Substitutions in an antibody against a RelE/ParE family toxin

The binder covers a largely helical surface, edged by strands and loops, on a type II toxin-antitoxin system RelE/ParE family toxin from Hyphomicrobiales. It is an antibody Fv, numbered sequentially along each chain. Every complex here is a computed model, and every outcome is a prediction rather than a measurement.

Target: MKIEFTRAAIRDLQSLRQHIGGNDPMAARRVGERILQAVDIVRKNPGIGRLIDRDNVREWSIPGLPYVIPYRASKDQLEILRVFHVRRRRPDHWL

Starting binder: VH: EVQLVQSGAEVKKPGASVKVSCKASGFTITDFYMHWVRQRPGQGLEWIGWIFAGIGKPMFDPKFQGKARITVDASISTAYLELSRLRSDDTAVYYCSRFFLDYWGQGTLVTVSS VL: AVVMTQTPLSLPVTLGQPASISCKSSQSLSSSSTLSFLNWFQQRPGQSPKRLIYLASYRDSGVPDRFSGSGSGTDFTLKISRVEAEDLGVYYCWQNYTDVSTFGQGTKLEIK

Co-folded model of the target and the binder:
């Protein structure tokens, strides 16, 4: 299954890395590896996220971190839509 | 500091069972993959299986399916490998590891002999 | 299951010279052009394995820069630019692309 990050997801990851990694680059690396594990869990278990009633989007909460991963899965592709902090407002629609 | 400390060496007879423990510190055990890996004398590494306690159900290499059980007790931050119906070719060092195998326990020698 | 084939199985070396170890998988380990689920480990005699490289090419913390990983798809390589005595031991590739992960057979790095 191919992994595709949207532009918005990449921007989310860059913002998160800057926020965490300003004075602690090792913390930013550790969080990045945790996000990679979450993406791998979802890739191997695409039905595990809570279904959000729009556009076939599911949401996986990253264990032990205050982040969620909205995603869309097909047979051949996993699309990572965002990497949100849990208190952040969700958009009205997904691309 | 991440540490994985395993239980001591075991000597078993054929047909017995063994349960190896792996105590984790420096991280929350339910937040990470936990793996078990075997190394028979003079042989390479063999992956046994993994568990992610957040999902619950372990996954095994087919050759260990029905022979191995993997569990986690989050209250004591400990992962377990249980092997049943031991044979002499189950004699090996058994390692626990976490995540994408970034930290390893010291290994537990299990000797199966009559 | 994914078969991981390492070559050579034994690699005699002269200290100070380069070394190269190949790992080939029976199926692609790449989820994207930048994500290959292939990892390299070192095991010194009498020790637990130690991760060197993850995602085919990223060095783990504390791993000397003489170690490098490359490759994608089914073909991967670990290189040591100049072998030191502390590098002797057995090297393993490991794939975590599939639910059932697998190790290669190992490559023993030893002095000529």
């Amino acid at each position: 299954m191919k992994i595709e990050f949207t532009r918005a997801a990449i921007r989310d990851l860059q913002s998160l890395r800057q926020h965490i990694g300003g004075n602690d680059p090792m913390a930013a690396r550790r969080v990045g590896e945790r996000i990679l594990q979450a993406v791998d869990i979802v890739r191997k278990n695409p039905g595990i996220g809570r279904l959000i009633d729009r556009d076939n989007v599911r949401e996986w909460s990253i264990p032990g971190l205050p982040y969620v991963i909205p995603y869309r899965a097909s047979k051949d592709q996993l699309e990572i839509l965002r990497v949100f902090h849990v208190r952040r407002r969700r958009p009205d629609h997904w691309l | 500091e991440v540490q994985l400390v395993q239980s001591g060496a075991e000597v078993k007879k054929p047909g017995a069972s063994v349960k190896v423990s792996c105590k984790a510190s420096g991280f929350t055990i339910t937040d990470f993959y936990m793996h078990w890996v075997r190394q028979r004398p003079g042989q390479g590494l063999e992956w046994i299986g993994w568990i992610f306690a957040g999902i619950g159900k372990p996954m095994f290499d087919p050759k260990f399916q029905g022979k191995a059980r993997i569990t986690v007790d989050a209250s004591i931050s400990t992962a377990y490998l249980e092997l049943s119906r031991l044979r002499s070719d189950d004699t090996a060092v058994y390692y626990c590891s976490r995540f994408f195998l970034d930290y390893w326990g010291q290994g537990t020698l299990v000797t199966v002999s009559s | 299951a994914v078969v991981m084939t390492q070559t050579p199985l034994s690699l005699p070396v002269t200290l100070g010279q380069p070394a190269s170890i190949s790992c080939k998988s029976s199926q692609s380990l790449s989820s994207s052009s930048t994500l290959s689920f292939l990892n390299w480990f070192q095991q010194r005699p009498g020790q637990s394995p130690k991760r060197l490289i993850y995602l085919a090419s990223y060095r783990d913390s504390g791993v000397p820069d003489r170690f490098s990983g490359s490759g994608s798809g089914t073909d991967f390589t670990l290189k040591i630019s100049r072998v030191e005595a502390e590098d002797l031991g057995v090297y393993y590739c490991w794939q975590n692309y599939t639910d059932v992960s697998t190790f290669g057979q190992g490559t023993k790095l030893e002095i000529k």

Each candidate is built on, and compared with, the baseline, meaning the best design so far.

Problem: Is heavy-chain Y33S + light-chain S61D + light-chain Y97D predicted to be the better binder?

Solution: No, predicted far worse. Heavy-chain Y33 lies against target Q37 and I41 and hydrogen-bonds to D40, while light-chain Y97 rests on target R43. The candidate cannot be placed reliably, perhaps because both rings are gone.

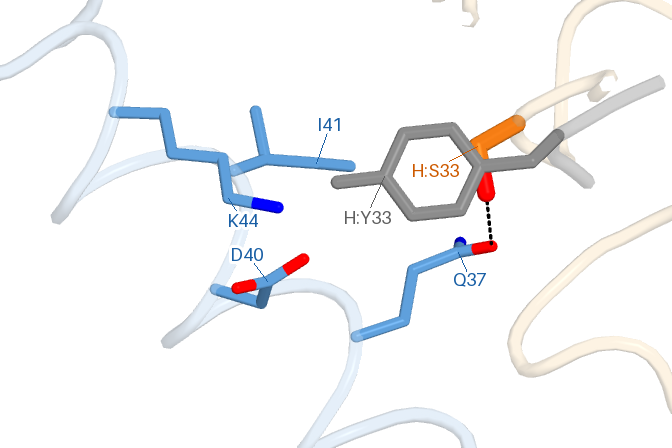
Heavy-chain Y33S, old side chain gray and new orange, with target Q37, D40, I41 and K44 in blue. Throughout, dashed lines are the polar contacts of just the one model drawn; the text follows the consensus of the predictions, so the two can differ.

Problem: I'm planning to introduce light-chain S61N. What happens to binding?

Solution: Predicted binding increases, and the substitution joins the baseline. In CDR-L2, serine grazes target M26 and R29, and asparagine only M26. Elsewhere, a like-charge encounter between heavy-chain D102 and target E33 disappears, which may help, but the local contacts explain little.

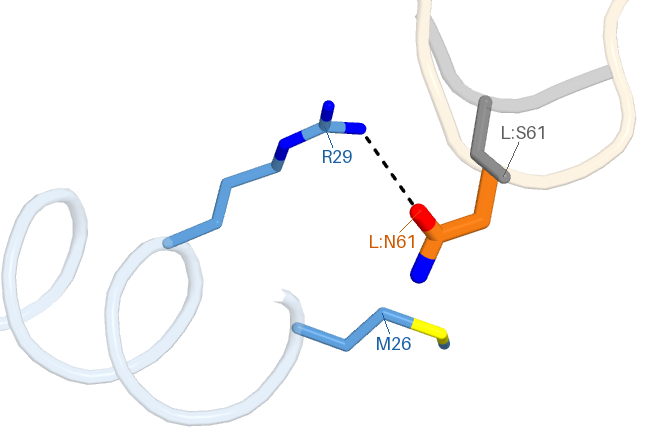
Light-chain S61N with target M26 and R29.

Problem: How does heavy-chain F99P + light-chain S32R + light-chain T98S rate for binding?

Solution: Very harmful, the prediction says. Heavy-chain F99 in CDR-H3 covers target E33, R34 and Q37, whereas both light-chain residues hardly reach the toxin. No dependable complex emerges. Proline removes the ring and may distort the loop, though its effect is not isolated.

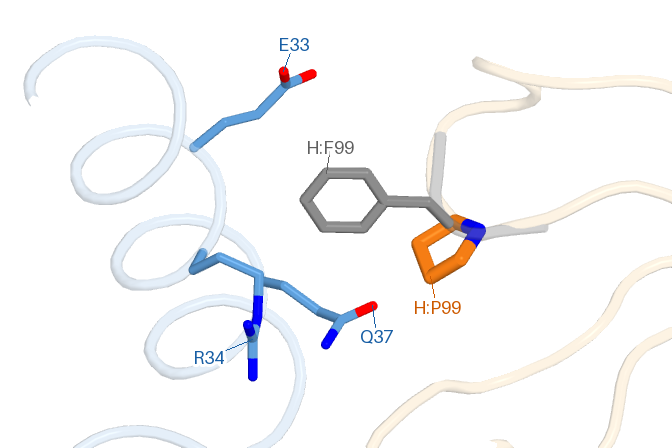
Heavy-chain F99P, overlaid on the baseline pose, with target E33, R34 and Q37.

Problem: If light-chain N96E were adopted, would it be worth keeping?

Solution: No, predicted binding declines sharply. This CDR-L3 asparagine makes a backbone hydrogen bond to target K44, and with glutamate the binder's placement becomes uncertain. Glutamate has the same backbone atoms, so that contact alone does not explain the loss.

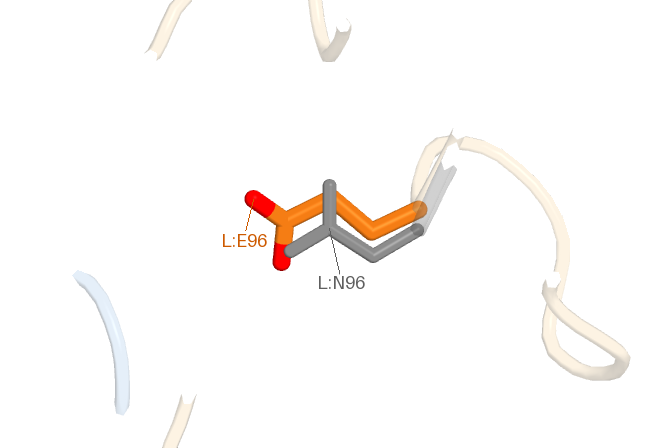
Light-chain N96E, overlaid on the baseline pose, with no target residue near enough to draw.

Problem: Is light-chain S31E + Y54E + T98W predicted to bind better?

Solution: No, predicted much worse. Light-chain S31 hydrogen-bonds to the backbone of target M1 and I3, light-chain Y54 leans on target E33, and light-chain T98 skims target K44. The new contacts are unresolved, but an acid beside target E33 could be repelled.

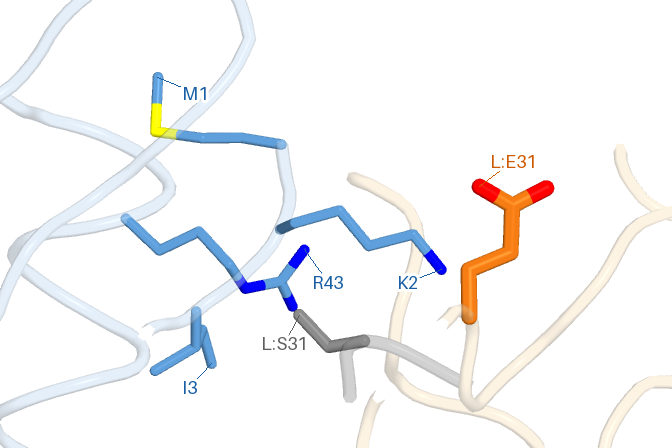
Light-chain S31E, overlaid on the baseline pose, with target M1, K2, I3 and R43.

Problem: Suppose I introduce heavy-chain F32Y + F99A + F100W. What happens?

Solution: Predicted binding drops steeply, leaving no trustworthy pose. Heavy-chain F32 meets target R34, and the two CDR-H3 phenylalanines span target E33, R34, L36 and Q37. Shrinking one of that pair while enlarging the other may spoil their fit along the helix.

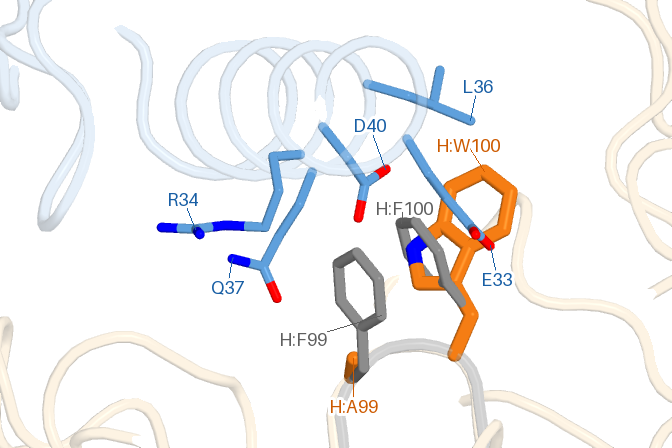
Heavy-chain F99A + F100W, overlaid on the baseline pose, with target E33, R34, L36, Q37 and D40.

Problem: How would you rate heavy-chain Y33I + F99N + F100E?

Solution: Expected to be very harmful. Three rings that cover the target helix from E33 to I41 disappear, along with the hydrogen bond to target D40. The model finds no convincing arrangement, plausibly because smaller or polar side chains cannot replace that packing.

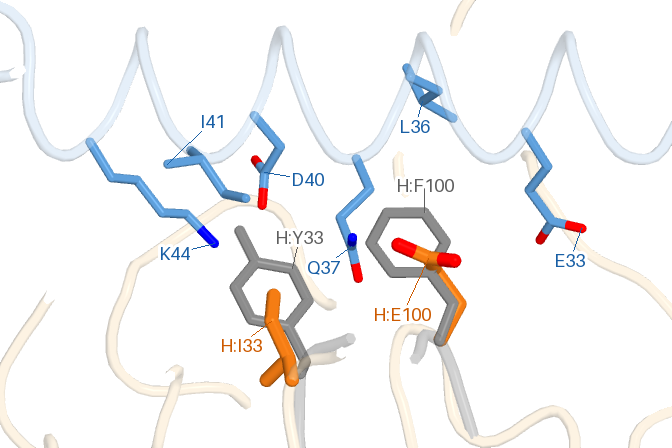
Heavy-chain Y33I + F100E, overlaid on the baseline pose, with target E33, L36, Q37, D40 and I41.

Problem: Would heavy-chain F32W + heavy-chain I55V + light-chain Y97D be worth keeping?

Solution: No, computed binding declines greatly. The original residues rest on target R34, I48 and R43, respectively, and their replacements cannot be positioned with confidence. Light-chain Y97D again accompanies a large loss, but again shares it with other substitutions.

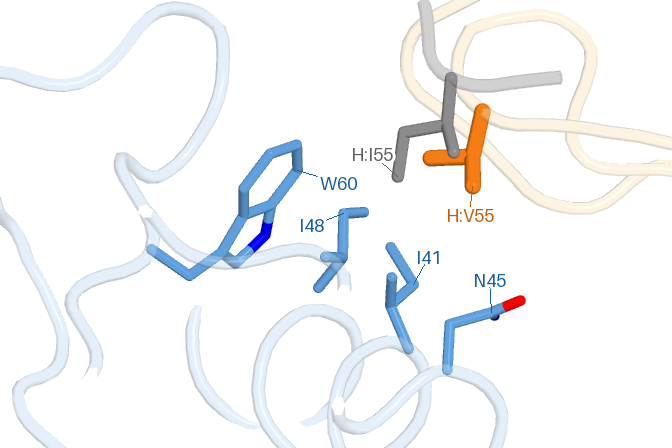
Heavy-chain I55V with target I41, N45, I48 and W60.

Problem: Is heavy-chain F32W + Y33L + F99Y predicted to be the better binder?

Solution: No, predicted far worse, with no settled pose. All three original residues lie on the target helix, around R34 and Q37. Leucine cannot reproduce tyrosine's side-chain hydrogen bond to target D40, and the two enlarged side chains may also crowd the site.

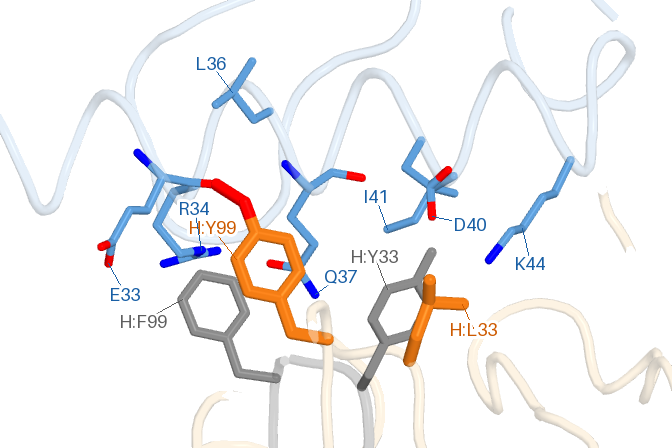
Heavy-chain Y33L + F99Y with target E33, R34, Q37, D40 and I41.

Problem: I'm planning heavy-chain F32Y alone. What happens to binding?

Solution: Modelled binding increases, and the baseline takes this CDR-H1 tyrosine. The ring stays on target R34, where its hydroxyl may suit the polar surroundings. Heavy-chain Y33 and F100 gain packing against target D40, although the latter leaves target Q37 and light-chain R51 and Y54 let go of target E33. The earlier loss involving this substitution therefore probably stems from its CDR-H3 companions.

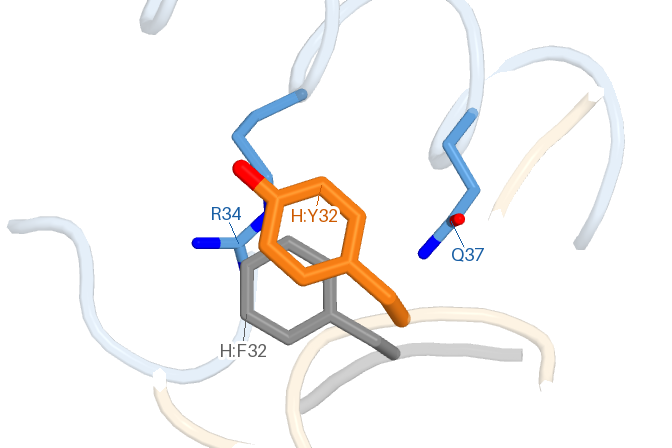
Heavy-chain F32Y with target R34 and Q37.

Problem: How does heavy-chain Y33R + heavy-chain W50F + light-chain T98V rate?

Solution: Severely harmful, by prediction. Heavy-chain Y33 engages target Q37, D40 and I41, while target K44 lies against heavy-chain W50 and brushes light-chain T98. Arginine could in principle pair with target D40, yet no credible complex results, perhaps because aromatic packing is lost.

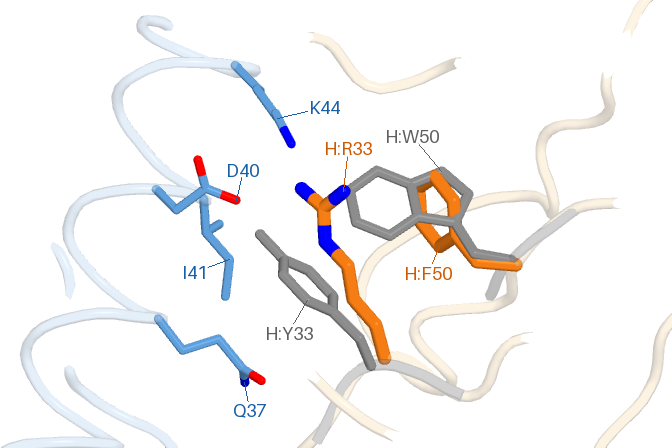
Heavy-chain Y33R + W50F, overlaid on the baseline pose, with target Q37, D40, I41 and K44.

Problem: If light-chain D60Y were adopted, should it stay?

Solution: No, predicted binding falls a long way. This CDR-L2 aspartate forms a salt bridge with target R29, and with tyrosine the pose is uncertain. Either the missing charge or the added bulk could be responsible.

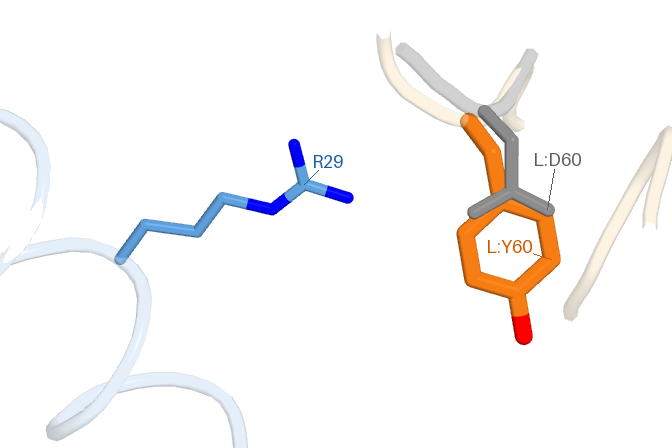
Light-chain D60Y, overlaid on the baseline pose, with target R29.

Problem: Is light-chain F37N predicted to bind better?

Solution: No, predicted much worse. The CDR-L1 phenylalanine presses against target R43, whereas asparagine only grazes R43 and D40. Despite some new packing elsewhere, heavy-chain F100 loses target L36, and light-chain S31 loses its bond to target M1 and its packing on I3. The ring seems to support neighbouring contacts as well as its own.

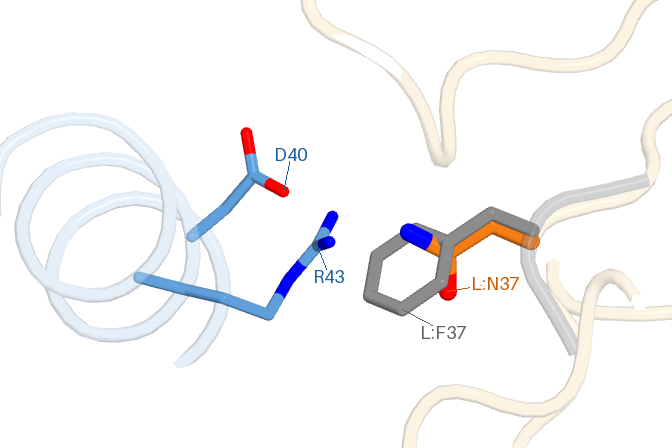
Light-chain F37N with target D40 and R43.

Problem: What happens if I introduce heavy-chain D31N + heavy-chain F52N + light-chain Y97W?

Solution: Computed binding decreases greatly, and the new contacts cannot be assigned. The substitutions remove a charge paired with target R34, remove a ring from target I41 and enlarge the ring on target R43. Any of these could contribute.

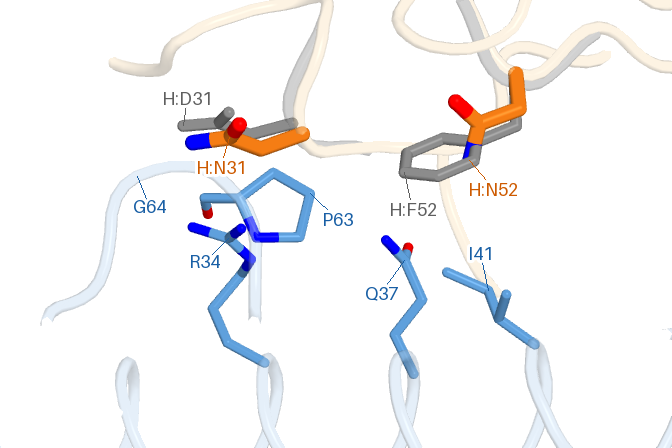
Heavy-chain D31N + F52N, overlaid on the baseline pose, with target R34, Q37, I41 and P63.

Problem: How would you rate heavy-chain F52Y + light-chain S31A + light-chain L55I?

Solution: Beneficial, according to the prediction, and all three enter the baseline. They preserve packing on target I41, I3 and L36, respectively. Alanine gives up the hydrogen bond to target M1 but retains backbone pairing with I3. Light-chain F37 gains packing on target D40, and light-chain Y54 on target L36. The fit may be closer, but no single substitution can take the credit.

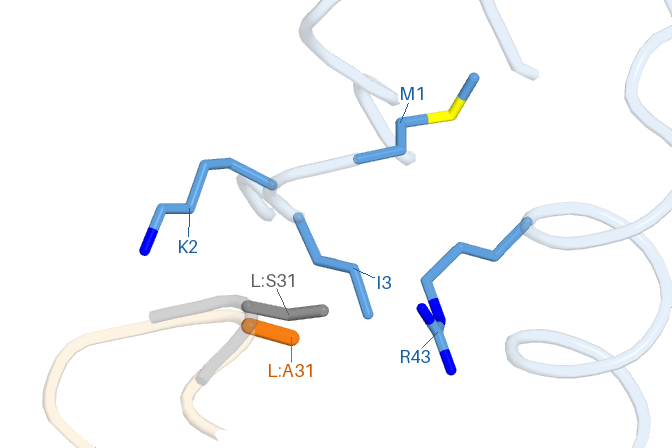
Light-chain S31A with target M1, K2, I3 and R43.

Problem: Would heavy-chain D31N alone be worth keeping?

Solution: Not especially; predicted binding barely changes, so the baseline stands. Asparagine loses the salt bridge to target R34 but keeps the packing on R34 and P63 and the backbone hydrogen bond to Q37. Heavy-chain I55 also picks up target N45. The charge appears dispensable here.

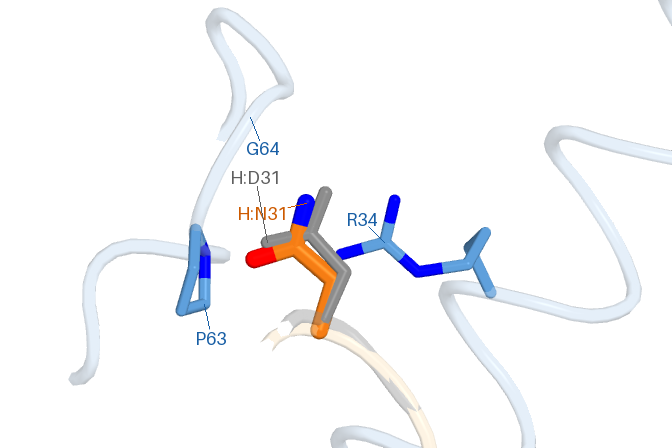
Heavy-chain D31N with target R34, P63 and G64.

The best design carries heavy-chain F32Y + F52Y and light-chain S31A + L55I + S61N. It is predicted to bind far better than the start, with a confidently modelled interface.

Final binder: VH: EVQLVQSGAEVKKPGASVKVSCKASGFTITDYYMHWVRQRPGQGLEWIGWIYAGIGKPMFDPKFQGKARITVDASISTAYLELSRLRSDDTAVYYCSRFFLDYWGQGTLVTVSS VL: AVVMTQTPLSLPVTLGQPASISCKSSQSLSASSTLSFLNWFQQRPGQSPKRLIYIASYRDNGVPDRFSGSGSGTDFTLKISRVEAEDLGVYYCWQNYTDVSTFGQGTKLEIK

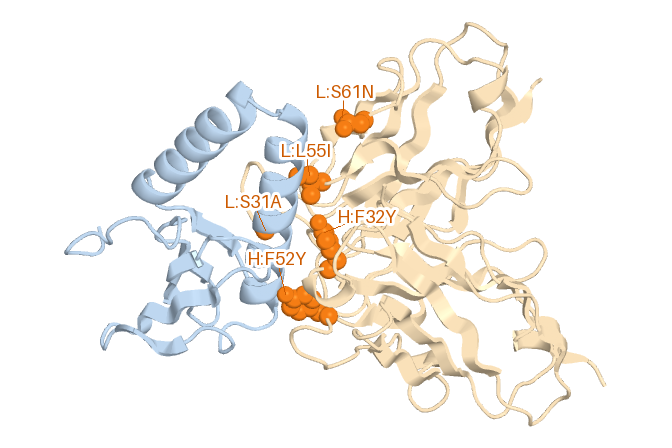
The final complex, target pale blue and binder pale orange, with side chains changed from the start as orange spheres.

The predictions favor aromatic cover along the target helix from E33 to K44. Heavy-chain Y33 combines packing with a hydrogen bond to target D40, supported by heavy-chain Y32, W50, Y52, F99 and F100, while light-chain F37 and Y97 meet target R43. Single substitutions support tyrosine at heavy-chain 32 and phenylalanine at light-chain 37; evidence for the other rings comes from combinations.

Around that core, the models favor a small residue at light-chain 31 beside target I3, a branched hydrophobic one at light-chain 55 against target L36, and asparagine at light-chain 61 and 96. They also favor keeping light-chain D60, although its salt bridge is absent from the final model, while heavy-chain 31 accepts aspartate or asparagine. Predicted gains come from conservative substitutions, and the main thing to avoid is trading interface rings for small, aliphatic or charged side chains.